# Fitting an antibody to the Veg protein of Fretibacterium

The surface in question is a patch of strands and adjoining loops on the Veg protein from Fretibacterium. Oily side chains lie next to acidic ones here, with small polar residues and glycines among them. The binder that covers it is an antibody Fv, made of a heavy (VH) and a light (VL) variable domain.

Target sequence: MPRTLTSIKNEINSYKGRLVRCRTSKGRNRTEEREGILLDVYPKLFTVYDESISSTVSFSYAEILTREVELEVLS

Starting design: VH: QVQLVETGGGLVQPGGSLRLSCEASEIDLSKSAMTWVRQAPGKGLEWVSLIITETFIDLSDSLKGRFTVSRDNSKNTMNLEMNSLRAGDTAVYYCARKTFRKYFLVDVWGQGTTVTVSS VL: AIQLTQSPSSLSASVGDRVTITCQATHDISYKLNWYQQKPGKAPKLLIYDASKLATGVPSRFSGSGFGTTFTFTISSLQPEDIATYFCHQGVSYSGIFGPGTKVEIK

Predicted structure:
């Protein structure tokens, strides 16, 4: 059970190179979905390469902990 | 139509160096994930390297330290620098585009360029 | 790391025969297995993606099935133009590997 930023970071690190889906809560019951390749893991954030925009998007482990961002491994 | 063309293959002695280039038309390499794949005579396909972004580049573990891959966006080319070549590096080298949307597959291939390492 | 094996390594069959090739993965890869055809002297060509889906323009005599670790590729009626080596490919990660290949010949 991930309950800490450290345990979340370790879990995310194990997904490097995998296709993932990130659902971001935008408030007012809106969500935004993004699919991409989990590339880099940094001390406080990780990056996902979004092929549709040919660019990376960053997510913090804090956002995962608070469930503002939900991550699903697709591959 | 999308096209990839490899150049730079040839005959080289063991310990030598060679630089392969992949020139793209109708595809912007700066916005594409690109890979090198090689095939020794009579053998299967072996992944060599991948560029996803300017800061995310990966190579097969056995080739790190001898090979490097780079992209020249001004010329819309991808390059493979091969050093300390061995007989086992003899192969046809393909450049190819990799897509991750839905298929996670290699969808555009060049024609290949042949590298022969012999004494 | 995920490794792939294929069987048989080669086969010889008559025109019209049904041909079956098996690919085994060392880890569960769900349906993320692709099949490529490579004719002599040519670059590989995608035939099947996600285990069973035909790529655009691929004849219906080609099919694939499987899930998890065991996958099957079938040519329902072998044609002379199907002489090639067939590779499975895992699509789980960006560094996905190819199987060792199965060489198909006409006898």
């Amino acid at each position: 059970m991930p309950r800490t930023l450290t345990s979340i970071k370790n879990e995310i690190n194990s997904y490097k190179g995998r296709l993932v889906r990130c659902r971001t809560s935008k408030g007012r019951n809106r969500t935004e979905e993004r699919e991409g390749i989990l590339l880099d893991v940094y001390p406080k954030l990780f990056t996902v390469y979004d092929e549709s925009i040919s660019s990376t998007v960053s997510f913090s482990y804090a956002e995962i902990l608070t469930r503002e961002v939900e991550l699903e491994v697709l591959s | 139509q999308v096209q990839l063309v490899e150049t730079g293959g040839g005959l080289v002695q063991p310990g030598g160096s060679l630089r392969l280039s992949c020139e793209a038309s109708e595809i912007d390499l700066s916005k594409s994930a690109m890979t090198w794949v090689r095939q020794a005579p009579g053998k299967g396909l072996e992944w060599v390297s991948l560029i996803i972004t300017e800061t995310f580049i990966d190579l097969s573990d056995s080739l790190k330290g001898r090979f490097t891959v780079s992209r020249d966006n001004s010329k819309n080319t991808m390059n493979l620098e091969m050093n300390s070549l061995r007989a086992g590096d003899t192969a046809v080298y393909y450049c190819a585009r990799k897509t991750f949307r839905k298929y996670f597959l290699v969808d555009v291939w060049g024609q290949g360029t042949t590298v022969t390492v012999s004494s | 790391a995920i490794q792939l094996t294929q069987s048989p390594s080669s086969l010889s069959a008559s025109v019209g025969d049904r041909v079956t090739i098996t690919c085994q993965a060392t880890h569960d890869i769900s349906y993320k297995l692709n099949w490529y055809q490579q004719k002599p002297g040519k670059a590989p060509k995608l035939l099947i993606y996600d285990a069973s889906k035909l790529a655009t323009g691929v004849p219906s005599r080609f099919s694939g099935s499987g899930f998890g670790t065991t996958f099957t590729f079938t040519i329902s009626s072998l044609q002379p133009e199907d002489i090639a080596t067939y590779f499975c490919h895992q699509g789980v990660s960006y560094s996905g590997i190819f199987g060792p290949g199965t060489k198909v010949e006409i006898k």

Every structure and every verdict on binding below is computed rather than measured. Numbering runs sequentially along each chain, without an antibody numbering scheme. Antibody residues carry the prefix VH or VL, and all others belong to the target.

The strands supply L19, I37, L39 and Y49, the acids E35 and D40, and G17, G36, L38, S54 and T56. The loops add Y42, E51 and S75. The starting antibody, which cannot be placed on the target with confidence, is the first working design. Each new design mutates the working design and replaces it only if predicted to bind better.

Design 1. VH F56Y in CDR-H2 and VH V106F in CDR-H3 leave predicted binding about the same. One adds a hydroxyl to a ring, and the other swaps a small branched side chain for an aromatic one. The antibody has no reliable placement before or after, so there are no contacts to interpret, and neither mutation is kept.

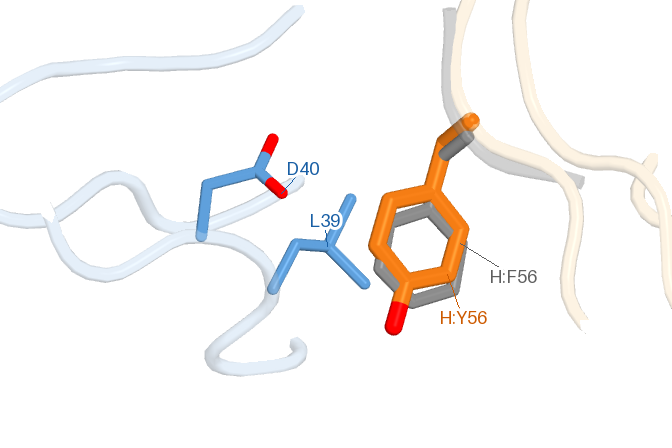
VH F56Y near target L39 and D40, with the old side chain in gray, the new one in orange and target residues in blue. These views use one predicted model apiece and draw its polar contacts as dashes; the text counts only contacts that most of the models share.

Design 2. VH F100I in CDR-H3, together with VL V92Y in CDR-L3, is predicted to diminish binding. The heavy chain gives up a ring while the light chain gains one. With the docking still uncertain, contacts cannot say which is responsible.

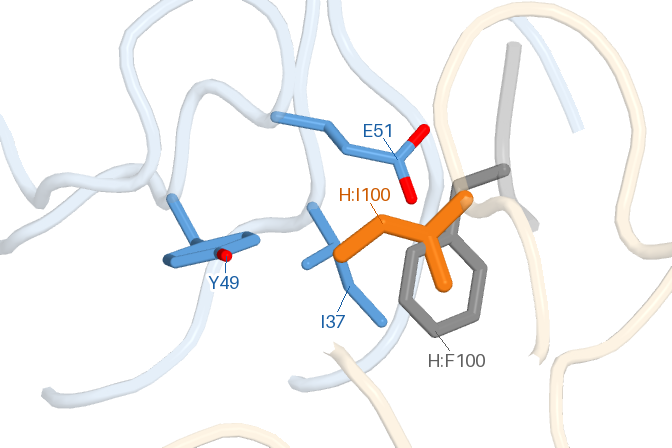
VH F100I with target I37, Y49 and E51.

Design 3. VH I52V, in CDR-H2, is predicted to boost binding. The antibody now settles into a credible position, with the valine resting against L39 and Y49. Valine keeps the branched, hydrophobic character of isoleucine but is one carbon shorter, which may let the loop sit more comfortably on these two side chains. This becomes the working design.

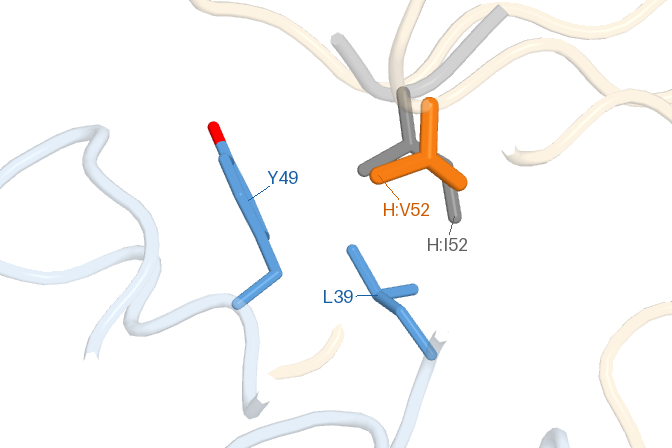
VH I52V beside target L39 and Y49.

Design 4. The pair VH R101G in CDR-H3 and VL K53T in CDR-L2 is expected to hurt. In the working design, VH R101 lies against E51 and S52 and makes a backbone hydrogen bond to E51, while VL K53 has no lasting contact. The variant loses its defined position. Glycine removes the arginine's contact surface and loosens the loop, a plausible cause, though the light-chain mutation may contribute.

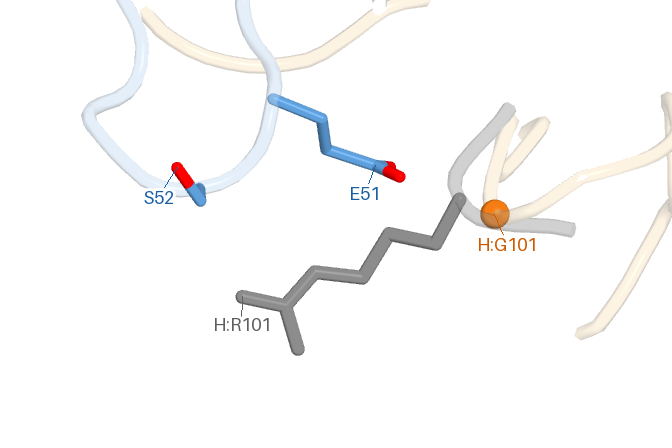
VH R101G with target E51 and S52.

Design 5. For VH T99E in CDR-H3 with VL V92L, the predicted effect is negative. VH T99 hydrogen-bonds to E51, whereas VL V92 only grazes S75. Glutamate replaces a hydroxyl that can donate to E51 with a charge that would repel it. That may be why the model no longer docks convincingly, but the two mutations are not tested apart.

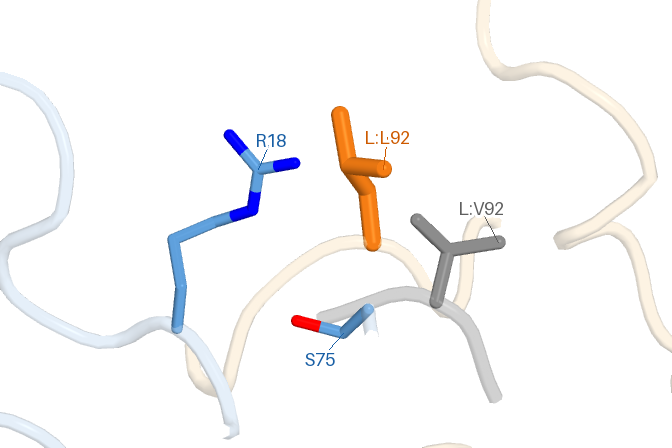
VL V92L with target R18 and S75.

Design 6. VH K98R, at the start of CDR-H3, is predicted to destabilize the complex. The lysine has only a glancing contact with E51, and with arginine the placement becomes unreliable. Since the positive charge is preserved, the bulkier tip may disturb the loop itself. The contacts offer little explanation.

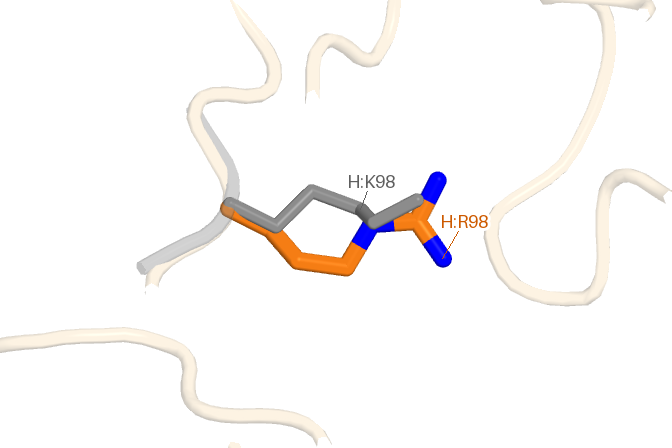
VH K98R, with no target residue close enough to be drawn.

Design 7. With VH F100M alone, the antibody is predicted to bind worse. The phenylalanine presses against I37 and Y49, and its backbone hydrogen-bonds to E51. Methionine is also hydrophobic, but it is narrow and flexible, and it yields no dependable arrangement. The position seems to need a broad, rigid ring, which would also fit the result with isoleucine in design 2.

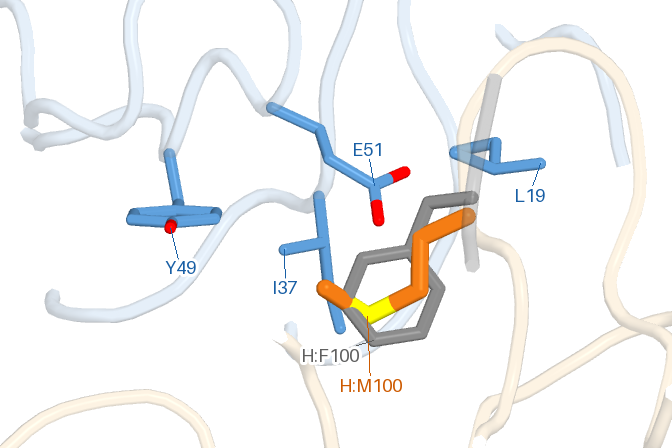
VH F100M among target L19, I37, Y49 and E51.

Design 8. Combining VH K98N with VL K32A in CDR-L1 makes no appreciable difference to predicted binding. The faint contact of VH K98 with E51 disappears, as does the hydrogen bond from VL K32 to the backbone of L74. Elsewhere, VH F100 leaves Y49 and leans on E51, VH Y103 meets S75, and VH F100 and VH R101 lose their backbone hydrogen bonds to E51. Gains and losses appear to cancel, and the working design stands.

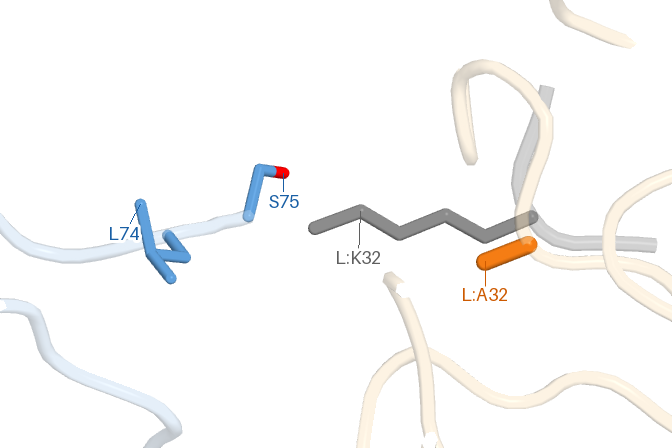
VH-partnered light chain mutation VL K32A near target L74 and S75.

Design 9. VH F56Y returns alongside VH R101K, and the pair is predicted to diminish binding. VH F56 normally rests on L39, and VH R101 on E51 and S52, but the variant cannot be placed with confidence. Tyrosine brings a polar group toward an oily contact, and lysine keeps arginine's charge without its flat guanidinium group. Either could matter, and the neutral result of design 1 does not clear tyrosine, since that antibody had no settled interface to lose.

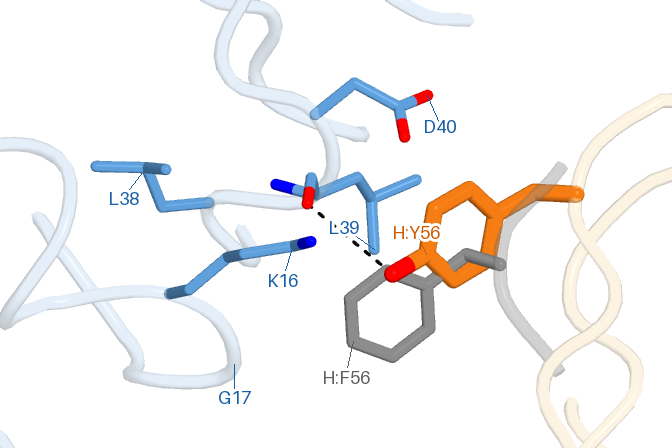
VH F56Y with target K16, G17, L38, L39 and D40.

Design 10. VH S32P in CDR-H1 and VH F104R in CDR-H3 give a design predicted to bind worse. The serine only brushes Y49, while the phenylalanine covers L19 and I37, and no clear docking survives the change. A charged arginine is probably a poor partner for those aliphatic side chains, although proline could also distort CDR-H1.

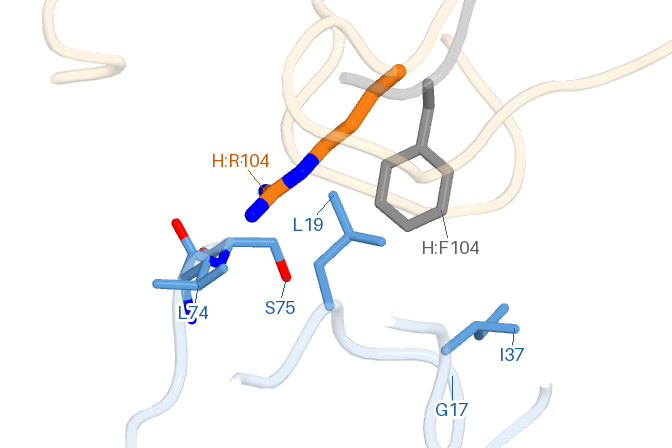
VH F104R, laid onto the earlier design's pose, with target G17, L19, I37, L74 and S75.

Design 11. VL Y94F, in CDR-L3, is predicted to destabilize the complex severely. The tyrosine lies against G17, where the lack of a side chain lets a ring approach the backbone. Phenylalanine removes only the hydroxyl, yet the antibody's position becomes uncertain. No hydrogen bond to the target accounts for this, so the hydroxyl evidently has a role the contacts do not reveal.

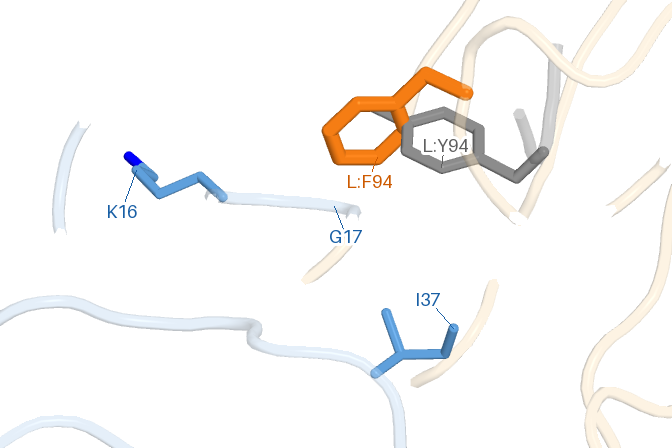
VL Y94F near target K16, G17 and I37.

Design 12. Two neighboring CDR-H2 mutations, VH T55R and VH F56M, are expected to hurt. VH T55 hydrogen-bonds to D40 and VH F56 sits on L39, but the variant has no trustworthy placement. Arginine might look attractive beside an aspartate, yet it may be too long for a gap that threonine already bridges. The loss of the adjacent ring is an equally possible cause.

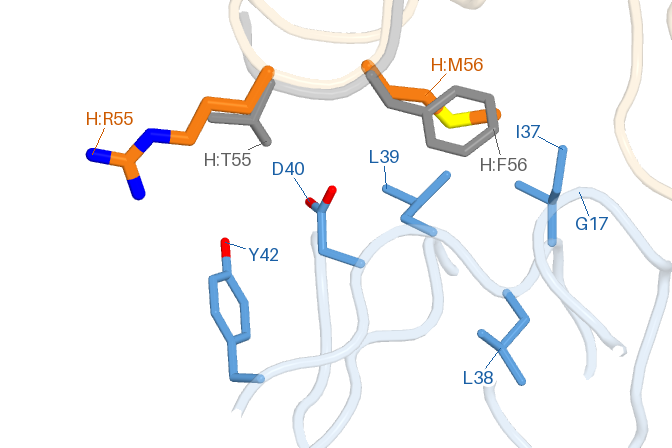
VH T55R and VH F56M, laid onto the earlier design's pose, with target G17, I37, L38, L39, D40 and Y42.

Design 13. The predicted effect of VH R101S with VH F104Y is negative. Serine offers much less surface than the arginine that lay along E51 and S52, and tyrosine adds a hydroxyl to the ring covering L19 and I37. The docking again becomes unclear. Every replacement at these two positions has fared poorly, though always in company with another mutation.

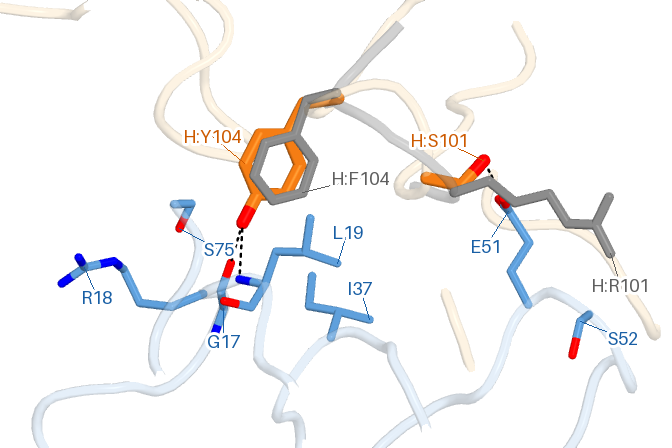
VH R101S and VH F104Y with target G17, R18, L19, I37, E51, S52 and S75.

Design 14. VH T55N and VH F56L together are predicted to diminish binding. Asparagine could in principle donate a hydrogen bond to D40, and leucine could pack with L39, but the model finds no convincing fit. Taken with design 12, this suggests that the threonine and phenylalanine pair suits the site in shape as well as chemistry.

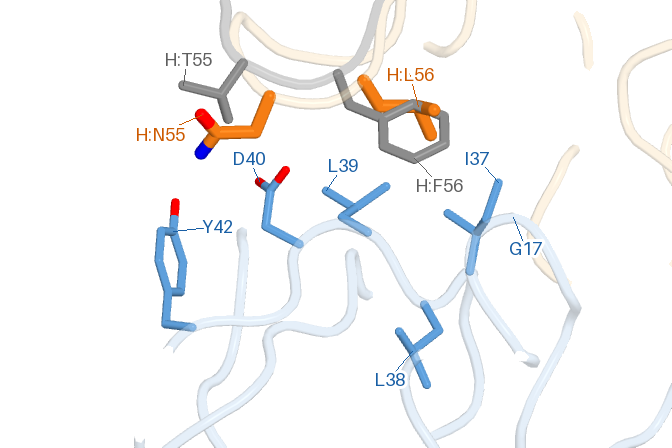
VH T55N and VH F56L, laid onto the earlier design's pose, with target G17, I37, L38, L39, D40 and Y42.

Design 15. With VH T53D in CDR-H2, the antibody is predicted to bind far worse. The threonine makes only light contact with L39 and T56, yet aspartate leaves the complex without a defined arrangement. A carboxylate beside a leucine, on an already acidic surface, may be costly to shield from water. Even a residue with slight contacts can be tightly constrained.

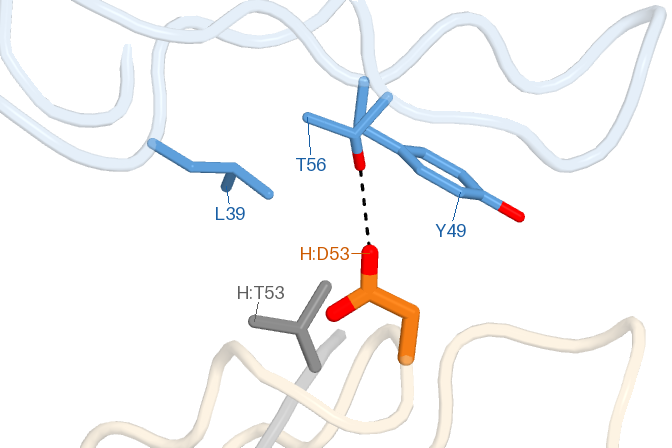
VH T53D with target L39, Y49 and T56.

Design 16. VH Y103H in CDR-H3, paired with VL K32A, is predicted to stabilize the complex. The tyrosine just reached L19, and the smaller histidine skims both L19 and S75. As in design 8, the VL K32 hydrogen bond to L74 goes, VH F100 trades Y49 for packing against E51, and the backbone hydrogen bonds from VH F100 and VH R101 to E51 are lost. This time VH F100 also meets G36. The ring may be better seated, and the comparison with design 8 hints that histidine helps, but neither mutation is isolated. Both enter the working design.

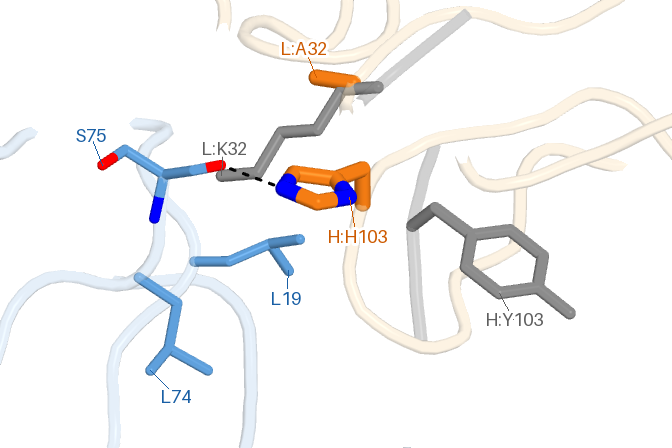
VH Y103H and VL K32A with target L19, L74 and S75.

Design 17. VL A55H in CDR-L2 and VL V92Q in CDR-L3 are predicted to boost binding. Neither old residue has a persistent target contact in the working design, and the histidine gains none. The longer, polar glutamine just reaches S75, while VH F56 gains contact with G17. A subtle shift in how the antibody sits may be responsible, but these small changes do not fully explain the gain. Both mutations are kept.

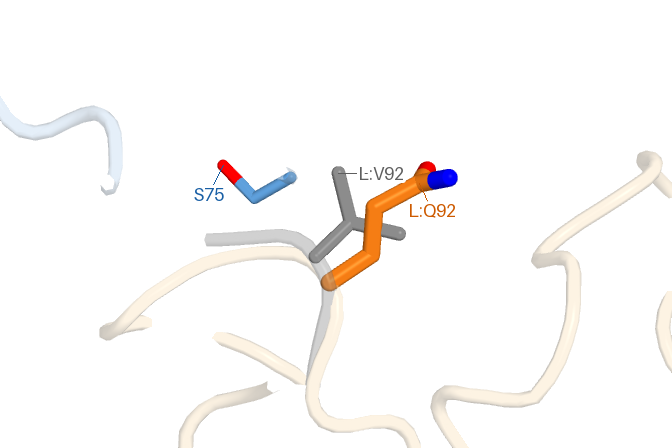
VL V92Q near target S75.

Design 17 is the best overall, carrying VH I52V and Y103H with VL K32A, A55H and V92Q. It is predicted to bind far better than the start, with moderate confidence in the modelled interface.

Final design: VH: QVQLVETGGGLVQPGGSLRLSCEASEIDLSKSAMTWVRQAPGKGLEWVSLIVTETFIDLSDSLKGRFTVSRDNSKNTMNLEMNSLRAGDTAVYYCARKTFRKHFLVDVWGQGTTVTVSS VL: AIQLTQSPSSLSASVGDRVTITCQATHDISYALNWYQQKPGKAPKLLIYDASKLHTGVPSRFSGSGFGTTFTFTISSLQPEDIATYFCHQGQSYSGIFGPGTKVEIK

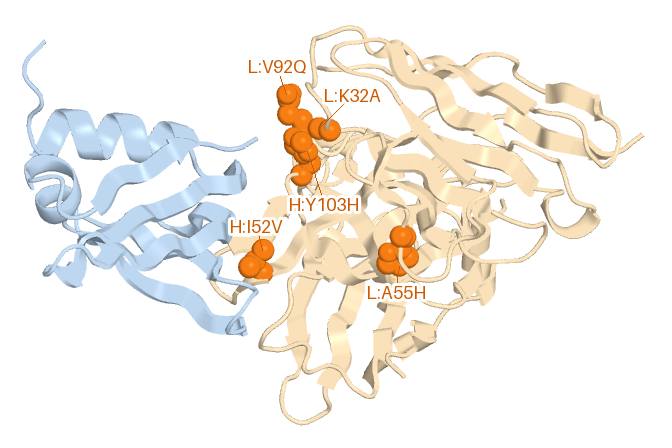
The whole final complex, with the target in pale blue, the binder in pale orange and side chains that differ from the start as orange spheres.

So what does this target want? The predictions favor hydrophobic cover for its strands. VH F100 spreads over L19, E35, G36, I37 and E51, with VH F104 joining it on L19 and I37. A compact valine at VH 52 fits against L39 and Y49, phenylalanine at VH 56 spans G17 and L39, and VL 94 needs its tyrosine, hydroxyl included, at G17.

For the acids, the models favor short hydroxyl side chains, with VH T55 hydrogen-bonding to D40 and VH T99 to E51. VH K31 adds a backbone hydrogen bond to Y49 and rests on S54. Arginine at VH 101 also appears worth keeping. Near S75, the favored design has polar residues making light contact, VH H103 and VL Q92.

The clearest things to avoid, according to the predictions, are aspartate at VH 53, phenylalanine at VL 94, methionine at VH 100 and arginine at VH 98. Paired mutations also argue, less directly, against an acid facing E51 and against replacing the phenylalanines at VH 56 and VH 104.